# Tuning an antibody against a cupin domain

The target is a cupin domain-containing protein from Alphaproteobacteria, and the binder is an antibody Fv. Every structure and outcome here is a computational prediction, not an assay result.

Target: MVVASRSGAKLNMNIAALKEKLAADGFREIDVLEWEADRFNETHSHPYTARAYILSGTLTVDCGTEATTCGKGDEFTLEPNIPHTERAGPEGVKFVFGIKR

Starting design: VH: DVQLQESGPSLVKPSQTLSLTCSVTGDSVTKNIWSWIRKFPGNRLEYMGYVDYAGYAYYNPSLKSRISITRDTSKNQYYLDLNSVTTEDTATYYCANLNFSYWGQGTLVTVSA VL: DIVLTQSPATLSVTPGNSVSLSCRASQSVGNYLHWYQQKSHESPRLLIKAASQRVSGIPSRFSGSGSGTDFTLSINSVETEDFGMYFCQQSKSVNPTFGGGTKLEIK

Here is the predicted structure of the unmutated complex.
């Protein structure tokens, strides 16, 4: 199951605070990624849960049945073993992510 | 301008491990998903697997447990190890990103006694 | 695995004429079908992505069409630099597969 979450309130965009939130939620290997405009990652999957907080730009995740676009302040969670594609928007995307095994 | 360069031996003996390096410039090995593909004599292409931005590796089931794809973030490189090779593993080996918009030049590896 | 069948295996053409290359998938790949050119001693070069989207820098004489299981690469007015191998590749599944290729050669 792919879960994209939009809180009604904007998240604090402080990278350190977002990393602490991920760690408190049990996520590890936390890092910041920045992808250029229109980067497209073809279909892939992984056995870990991925969670990301979008700092700028947009990221679209397509799981075949549904595509979800997340922008600044949004949280995205992807459950294990779901085949999906990823696309950065026309301004790229920057996000903090972590994985949970 | 992402550039990929394969390196490694051009000749490997049967039963040995084929080990190749892909050097990445213009992008970080931790910030993309990186693949190995091979092309056999007769022009058949086979996808071998990838390593993702969290270090997880996916392998083509046809290669079973013979394959390992790893990375070294400090050198900005990723690697292919293919164990227990036979002459049927003779091919040109390519590194590429996941959507195959960037390819290395390829390196021919011959497996023979 | 999704099998891609390319036809014909070899296509002989006089420069200036137009050709179409076929790729058929064993099951629907939607528009997740891509076309590559590979000349002797070179790496593959992406021409068409997502069935019909020409990549920046690719001449307009190349075009792609189709969806689902049947796809066509068209080359209008073939030029001498176009001779070589052409491959289709699907990215619908986690394990991408390639067609067997069509060799485009001078008649």

Numbering runs sequentially along each chain. Antibody residues are labelled heavy or light, and unlabelled residues belong to the target.

The starting design, our first baseline, sits across the target stretch from R39 to Y48. Heavy D27 forms a salt bridge with R39, while heavy L98, heavy N99, light H34 and light S91 gather around E42. Alongside, heavy CDR2 reaches a largely hydrophobic patch of L33, W35, Y48, F97 and I99.

## Mutant 1

Heavy L98->H replaces a leucine resting against N41, E42 and H44. The change is predicted to be helpful and becomes the baseline. Histidine still touches E42 and adds a hydrogen bond to the T43 backbone, a polar contact that may explain the gain.

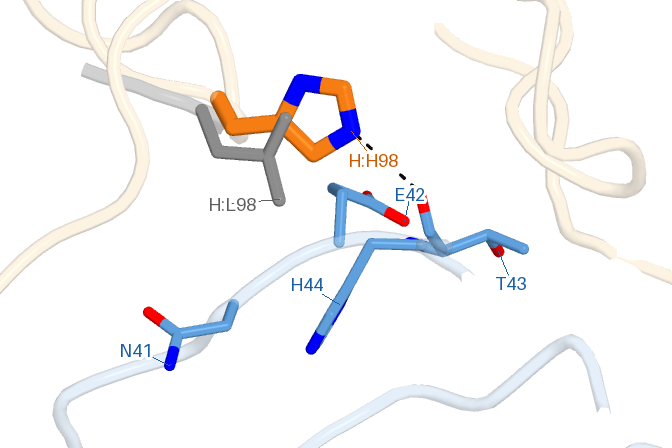
Heavy L98->H near N41, E42, T43 and H44, with the old side chain gray, the new one orange and target residues blue. In every panel, a dashed line is a polar contact in that particular model; the text counts only contacts that most of the models share.

## Mutant 2

Next comes heavy K31->A + heavy I33->V + heavy Y50->N + light S91->F. The original residues contact, respectively, L33, W35 and R39; N41 and H44; H44 and S45; and E42 and T43.

The combination is predicted to be severely harmful. No reliable binding arrangement emerges, so the contacts cannot tell us why.

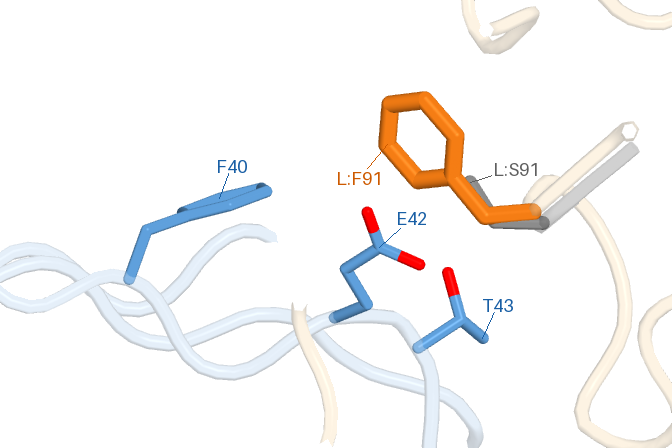
Light S91->F beside F40, E42 and T43.

## Mutant 3

In heavy Y50->F + light Y32->Q + light V94->R, the heavy tyrosine touches H44 and bonds to the S45 backbone, the light tyrosine bonds to D62, and the valine lies against H44 and P83.

This is predicted to be deleterious. Phenylalanine keeps only H44, glutamine bonds to T43 and arginine to S45. The new hydrogen bonds may not repay the loss of the D62 bond and valine's packing.

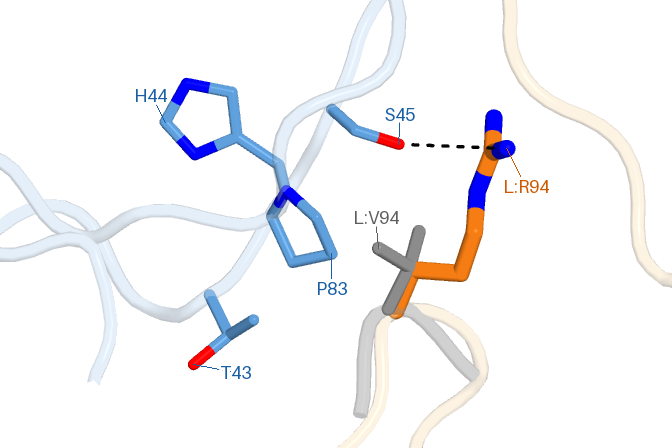
Light V94->R among T43, H44, S45 and P83.

## Mutant 4

Heavy I33->P + heavy Y53->E + light S91->G alters the isoleucine on N41 and H44, the tyrosine on L33, W35, E86 and F97, and the serine bonded to E42 and T43.

The predicted effect is strongly deleterious. All three replacements merely graze the target, and heavy D27 loses its salt bridge. Stripping contacts from three loops at once probably costs too much.

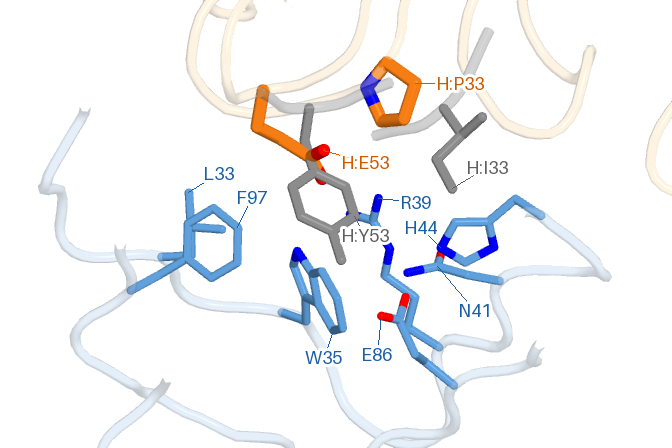
Heavy Y53->E + heavy I33->P with L33, W35, R39, N41, H44, E86 and F97.

## Mutant 5

Heavy A54->Y enlarges an alanine touching Y48 and I99. It is predicted to be harmful. Tyrosine additionally reaches E29 and F97, but neighboring heavy-chain residues lose contacts with L33, W35 and N41. The ring may be too bulky here, though the contacts alone do not settle it.

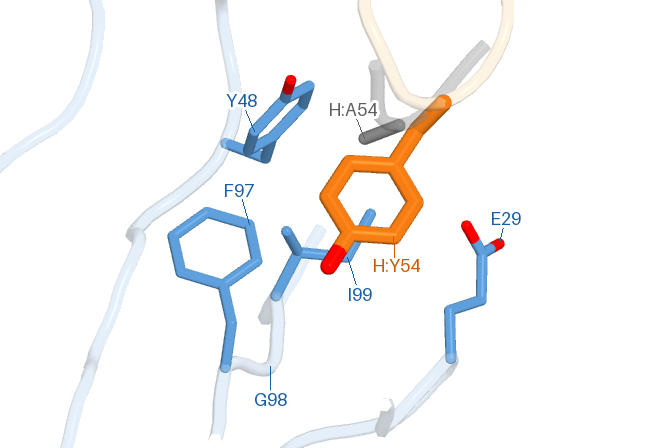
Heavy A54->Y beside E29, Y48, F97 and I99.

## Mutant 6

Heavy Y50->F + heavy D52->N + heavy N99->K changes three hydrogen bonders, whose partners are the S45 backbone, Y48 and the F40 backbone. The trio is predicted to be very harmful. The model cannot place this antibody with confidence, leaving the cause open.

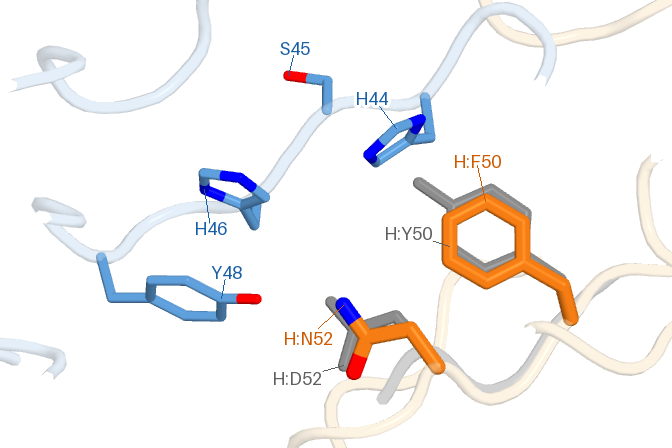
Heavy Y50->F + heavy D52->N, overlaid on the baseline's pose near H44, S45, H46 and Y48.

## Mutant 7

With heavy A54->Y + heavy H98->N + light S91->H, the alanine on Y48 and I99 changes along with two residues holding E42 and T43.

The result is predicted to be deleterious. The antibody sits differently: tyrosine now meets L33, W35, F97 and E86, while the other two replacements find no stable partner. Losing their hold on the loop plausibly contributes.

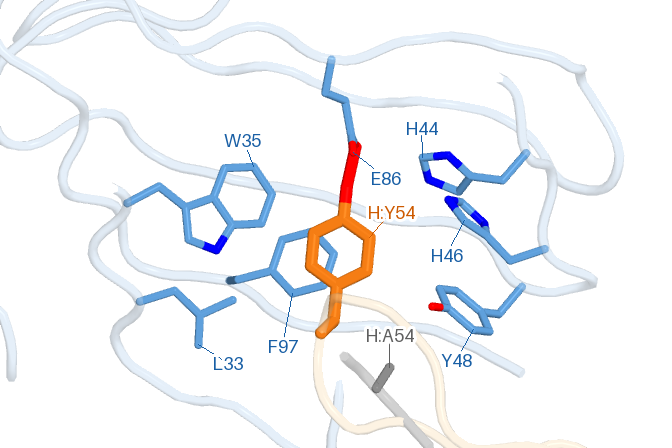
Heavy A54->Y with L33, W35, Y48, E86 and F97.

## Mutant 8

Heavy N32->D + heavy A54->V + light S91->R changes the asparagine against R39, the alanine on Y48 and I99, and the serine bonded to E42 and T43.

This set is predicted to be beneficial and is carried forward. Aspartate takes over the R39 salt bridge from heavy D27. Valine extends the packing to E29 and F97, and arginine lies against E42, keeping the backbone bond to T43. Heavy H98 and heavy N99 also gain bonds to the E42 backbone. Charge pairing and a modestly larger hydrophobic group both make sense, but their contributions cannot be separated.

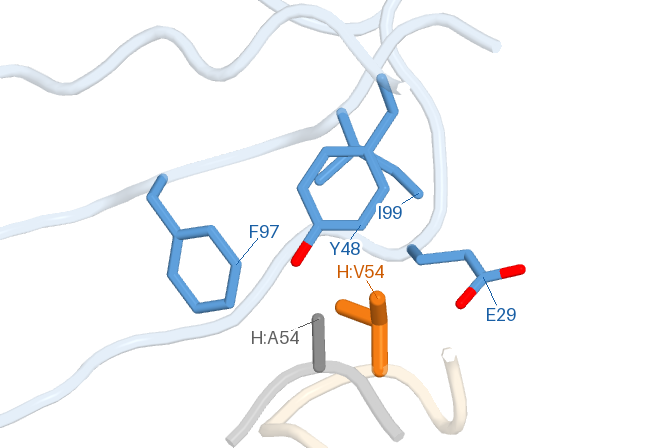
Heavy A54->V against E29, Y48, F97 and I99.

## Mutant 9

In heavy T30->I + heavy D32->Q + heavy Y53->Q, the threonine brushes L33, the aspartate pairs with R39, and the tyrosine touches L33 and W35 and bonds to N41.

Together the changes are predicted to be harmful. Isoleucine finds no lasting contact, and heavy Q53 only skims W35 and N41. Heavy Q32 hydrogen bonds to R39 without a countercharge, probably a weaker substitute for the salt bridge.

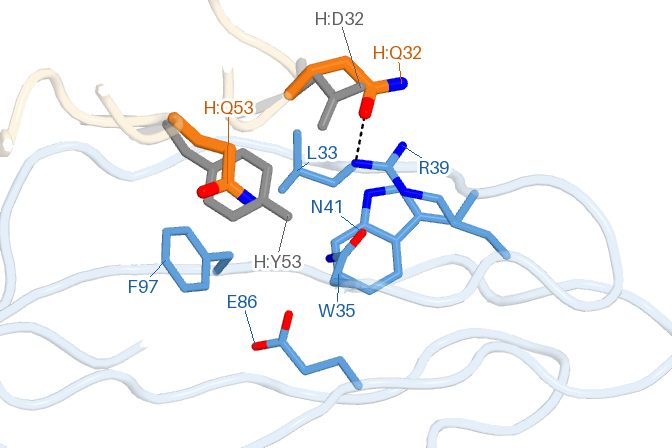
Heavy Y53->Q + heavy D32->Q near L33, W35, R39 and N41.

## Mutant 10

Heavy K31->R + heavy Y53->L + heavy H98->L replaces a lysine now contacting D31, V32 and L33, the tyrosine on L33, W35 and N41, and the histidine bonded to the E42 and T43 backbone.

The mutant is predicted to be neutral, so the baseline stays. Arginine's backbone bonds to R39, heavy L53 makes little contact, and heavy L98 again covers N41, E42 and H44. Gains and losses may cancel.

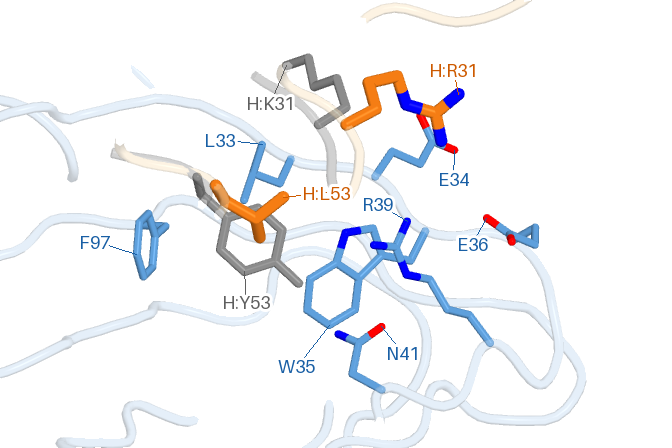
Heavy K31->R + heavy Y53->L near L33, W35, R39 and N41.

## Mutant 11

Heavy K31->R + heavy V54->A + heavy H98->L + light R91->G repeats two of those changes, and also shrinks the valine on E29, Y48, F97 and I99 and the arginine on E42.

A strongly deleterious effect is predicted. Alanine reaches only Y48 and I99, and glycine keeps just the backbone bond to T43. Lost packing at these two positions is a likely cause, though this mutant also differs from the last in retaining heavy Y53.

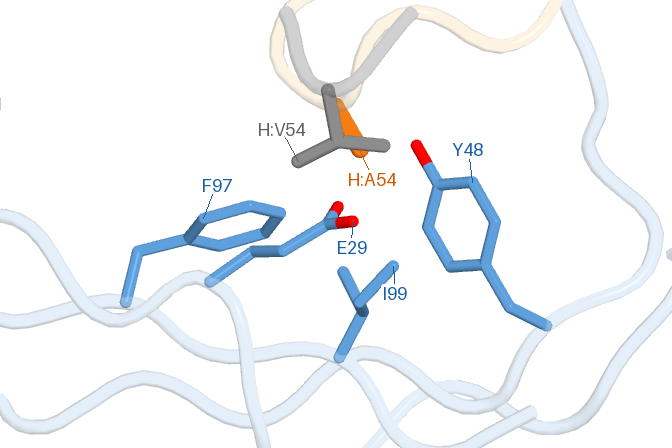
Heavy V54->A with E29, Y48, F97 and I99.

## Mutant 12

Heavy K31->R + heavy Y50->N + heavy Y53->L + heavy H98->L takes mutant 10 and also replaces the tyrosine touching H44 and the S45 backbone.

It is predicted to be helpful, and all four changes enter the baseline. Asparagine has no steady partner, but heavy Y56 leaves H46 to lie against I99 and R101, hydrogen bonding to the latter. The comparison with mutant 10 credits heavy Y50->N in this background, perhaps because removing the ring lets the loop settle differently. The same change was part of mutant 2, so context matters.

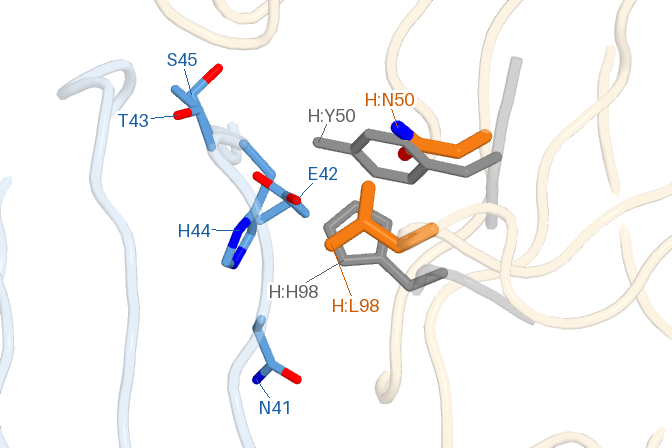
Heavy H98->L + heavy Y50->N along the loop from N41 to S45.

## Mutant 13

Heavy D32->Y + heavy L53->W + heavy Y56->V changes the aspartate paired with R39, the leucine grazing W35 and R39, and the tyrosine spanning P47, Y48, I99 and R101.

This is predicted to be harmful. The new rings rest on R39 and W35, but the salt bridge is gone and valine reaches only P47 and Y48. Extra aromatic bulk apparently does not compensate.

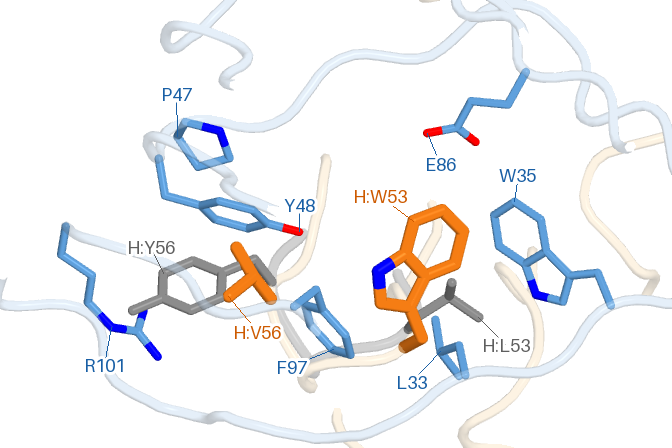
Heavy Y56->V + heavy L53->W with W35, P47, Y48 and R101.

## Mutant 14

In heavy V54->R + heavy Y56->Q + heavy L98->I, the valine touches Y48, F97 and I99, the tyrosine spans P47, Y48, I99 and R101, and the leucine covers N41, E42 and H44.

The changes are predicted to be deleterious. Arginine keeps valine's partners and adds bonds to E29 and R101. Glutamine still bonds to R101 but packs only against P47 and Y48, and isoleucine retains just E42. Reduced packing may outweigh the added bonds.

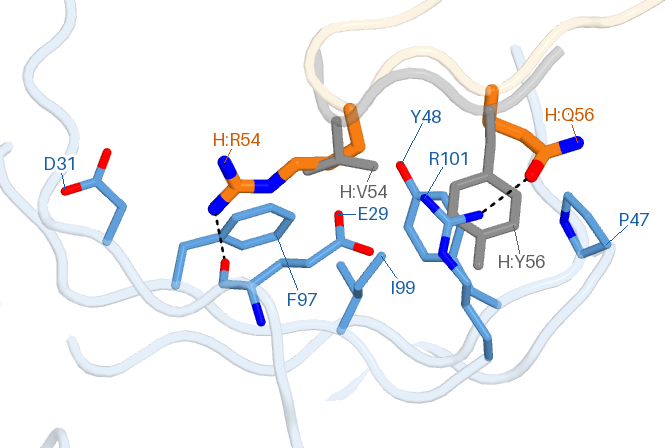
Heavy V54->R + heavy Y56->Q near E29, P47, Y48, F97, I99 and R101.

## Mutant 15

Heavy I33->Q + heavy D52->S + heavy Y56->F + heavy N99->A alters the isoleucine on H44, the aspartate on Y48, the tyrosine bonded to R101, and the asparagine bonded to the F40 and E42 backbone.

The prediction is markedly harmful. Glutamine bonds to H44 and serine still bonds to Y48. However, phenylalanine loses I99 and the R101 hydrogen bond, and alanine scarcely reaches the loop. The missing hydrogen bonds are plausible culprits.

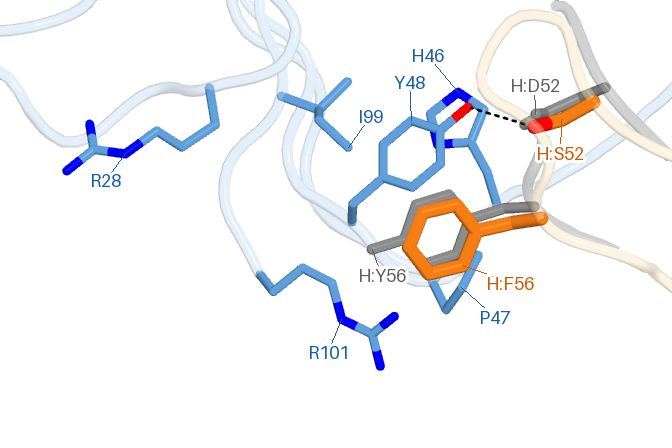
Heavy Y56->F + heavy D52->S beside P47, Y48, I99 and R101.

## Mutant 16

Heavy R31->K + heavy I33->R + heavy Y56->V + light K92->R changes the arginine near R39, the isoleucine on H44, the tyrosine reaching I99 and R101, and a lysine brushing T43.

This mutant is predicted to be deleterious. Heavy K31 keeps the backbone bond to R39, heavy R33 bonds to H44 and forms a salt bridge with E86, and light R92 stays peripheral. Valine again misses I99 and R101, which may outweigh the new charge pair.

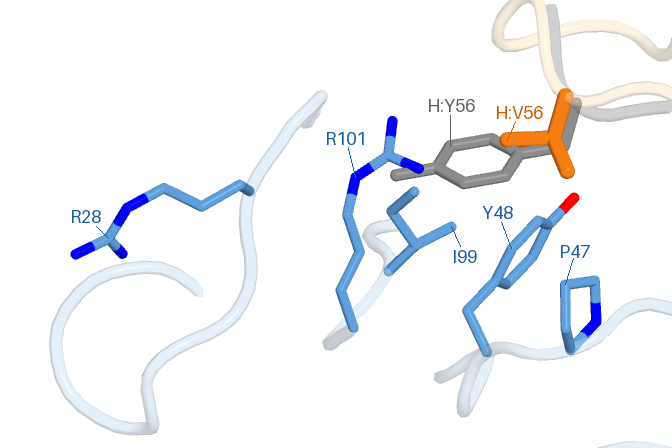
Heavy Y56->V with P47, Y48, I99 and R101.

## What this target wants

The best design is mutant 12, which is predicted to bind far better than the start, with a confidently modelled interface. It carries heavy K31->R + heavy N32->D + heavy Y50->N + heavy Y53->L + heavy A54->V + light S91->R.

Final design: VH: DVQLQESGPSLVKPSQTLSLTCSVTGDSVTRDIWSWIRKFPGNRLEYMGNVDLVGYAYYNPSLKSRISITRDTSKNQYYLDLNSVTTEDTATYYCANLNFSYWGQGTLVTVSA VL: DIVLTQSPATLSVTPGNSVSLSCRASQSVGNYLHWYQQKSHESPRLLIKAASQRVSGIPSRFSGSGSGTDFTLSINSVETEDFGMYFCQQRKSVNPTFGGGTKLEIK

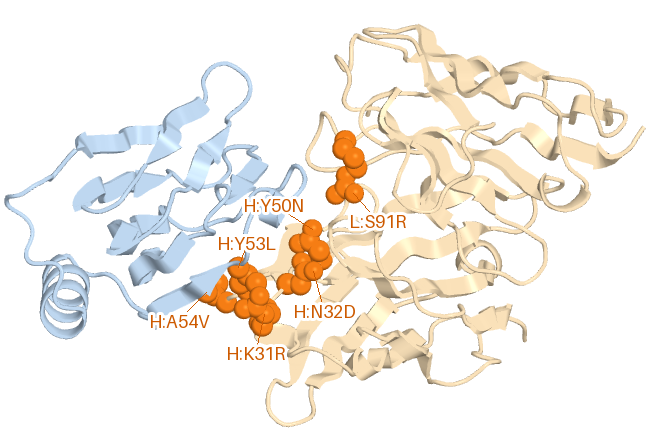
The final complex, with the target pale blue, the binder pale orange and side chains that differ from the start as orange spheres.

Most changes were tested in groups, so individual preferences are tentative. Around R39, the predictions favor an acid at heavy 32. Heavy R31 adds a backbone bond, though its positive charge sits close to R39.

Along the F40 to H44 loop, they favor asparagine at heavy 99 for backbone hydrogen bonds, leucine or histidine at heavy 98, and arginine at light 91 against E42, which light H34 also holds. Hydrophobic heavy I33 and light V94 cover H44.

At Y48, F97, I99 and R101, they favor a compact valine at heavy 54, aspartate at heavy 52 to bond with Y48, and tyrosine at heavy 56, which supplies both ring and hydroxyl. In this setting, a smaller asparagine at heavy 50 is preferred to tyrosine.

The predictions argue against tyrosine at heavy 54, glycine at light 91, removing the charge at heavy 32, and trading established packing for scattered new polar contacts.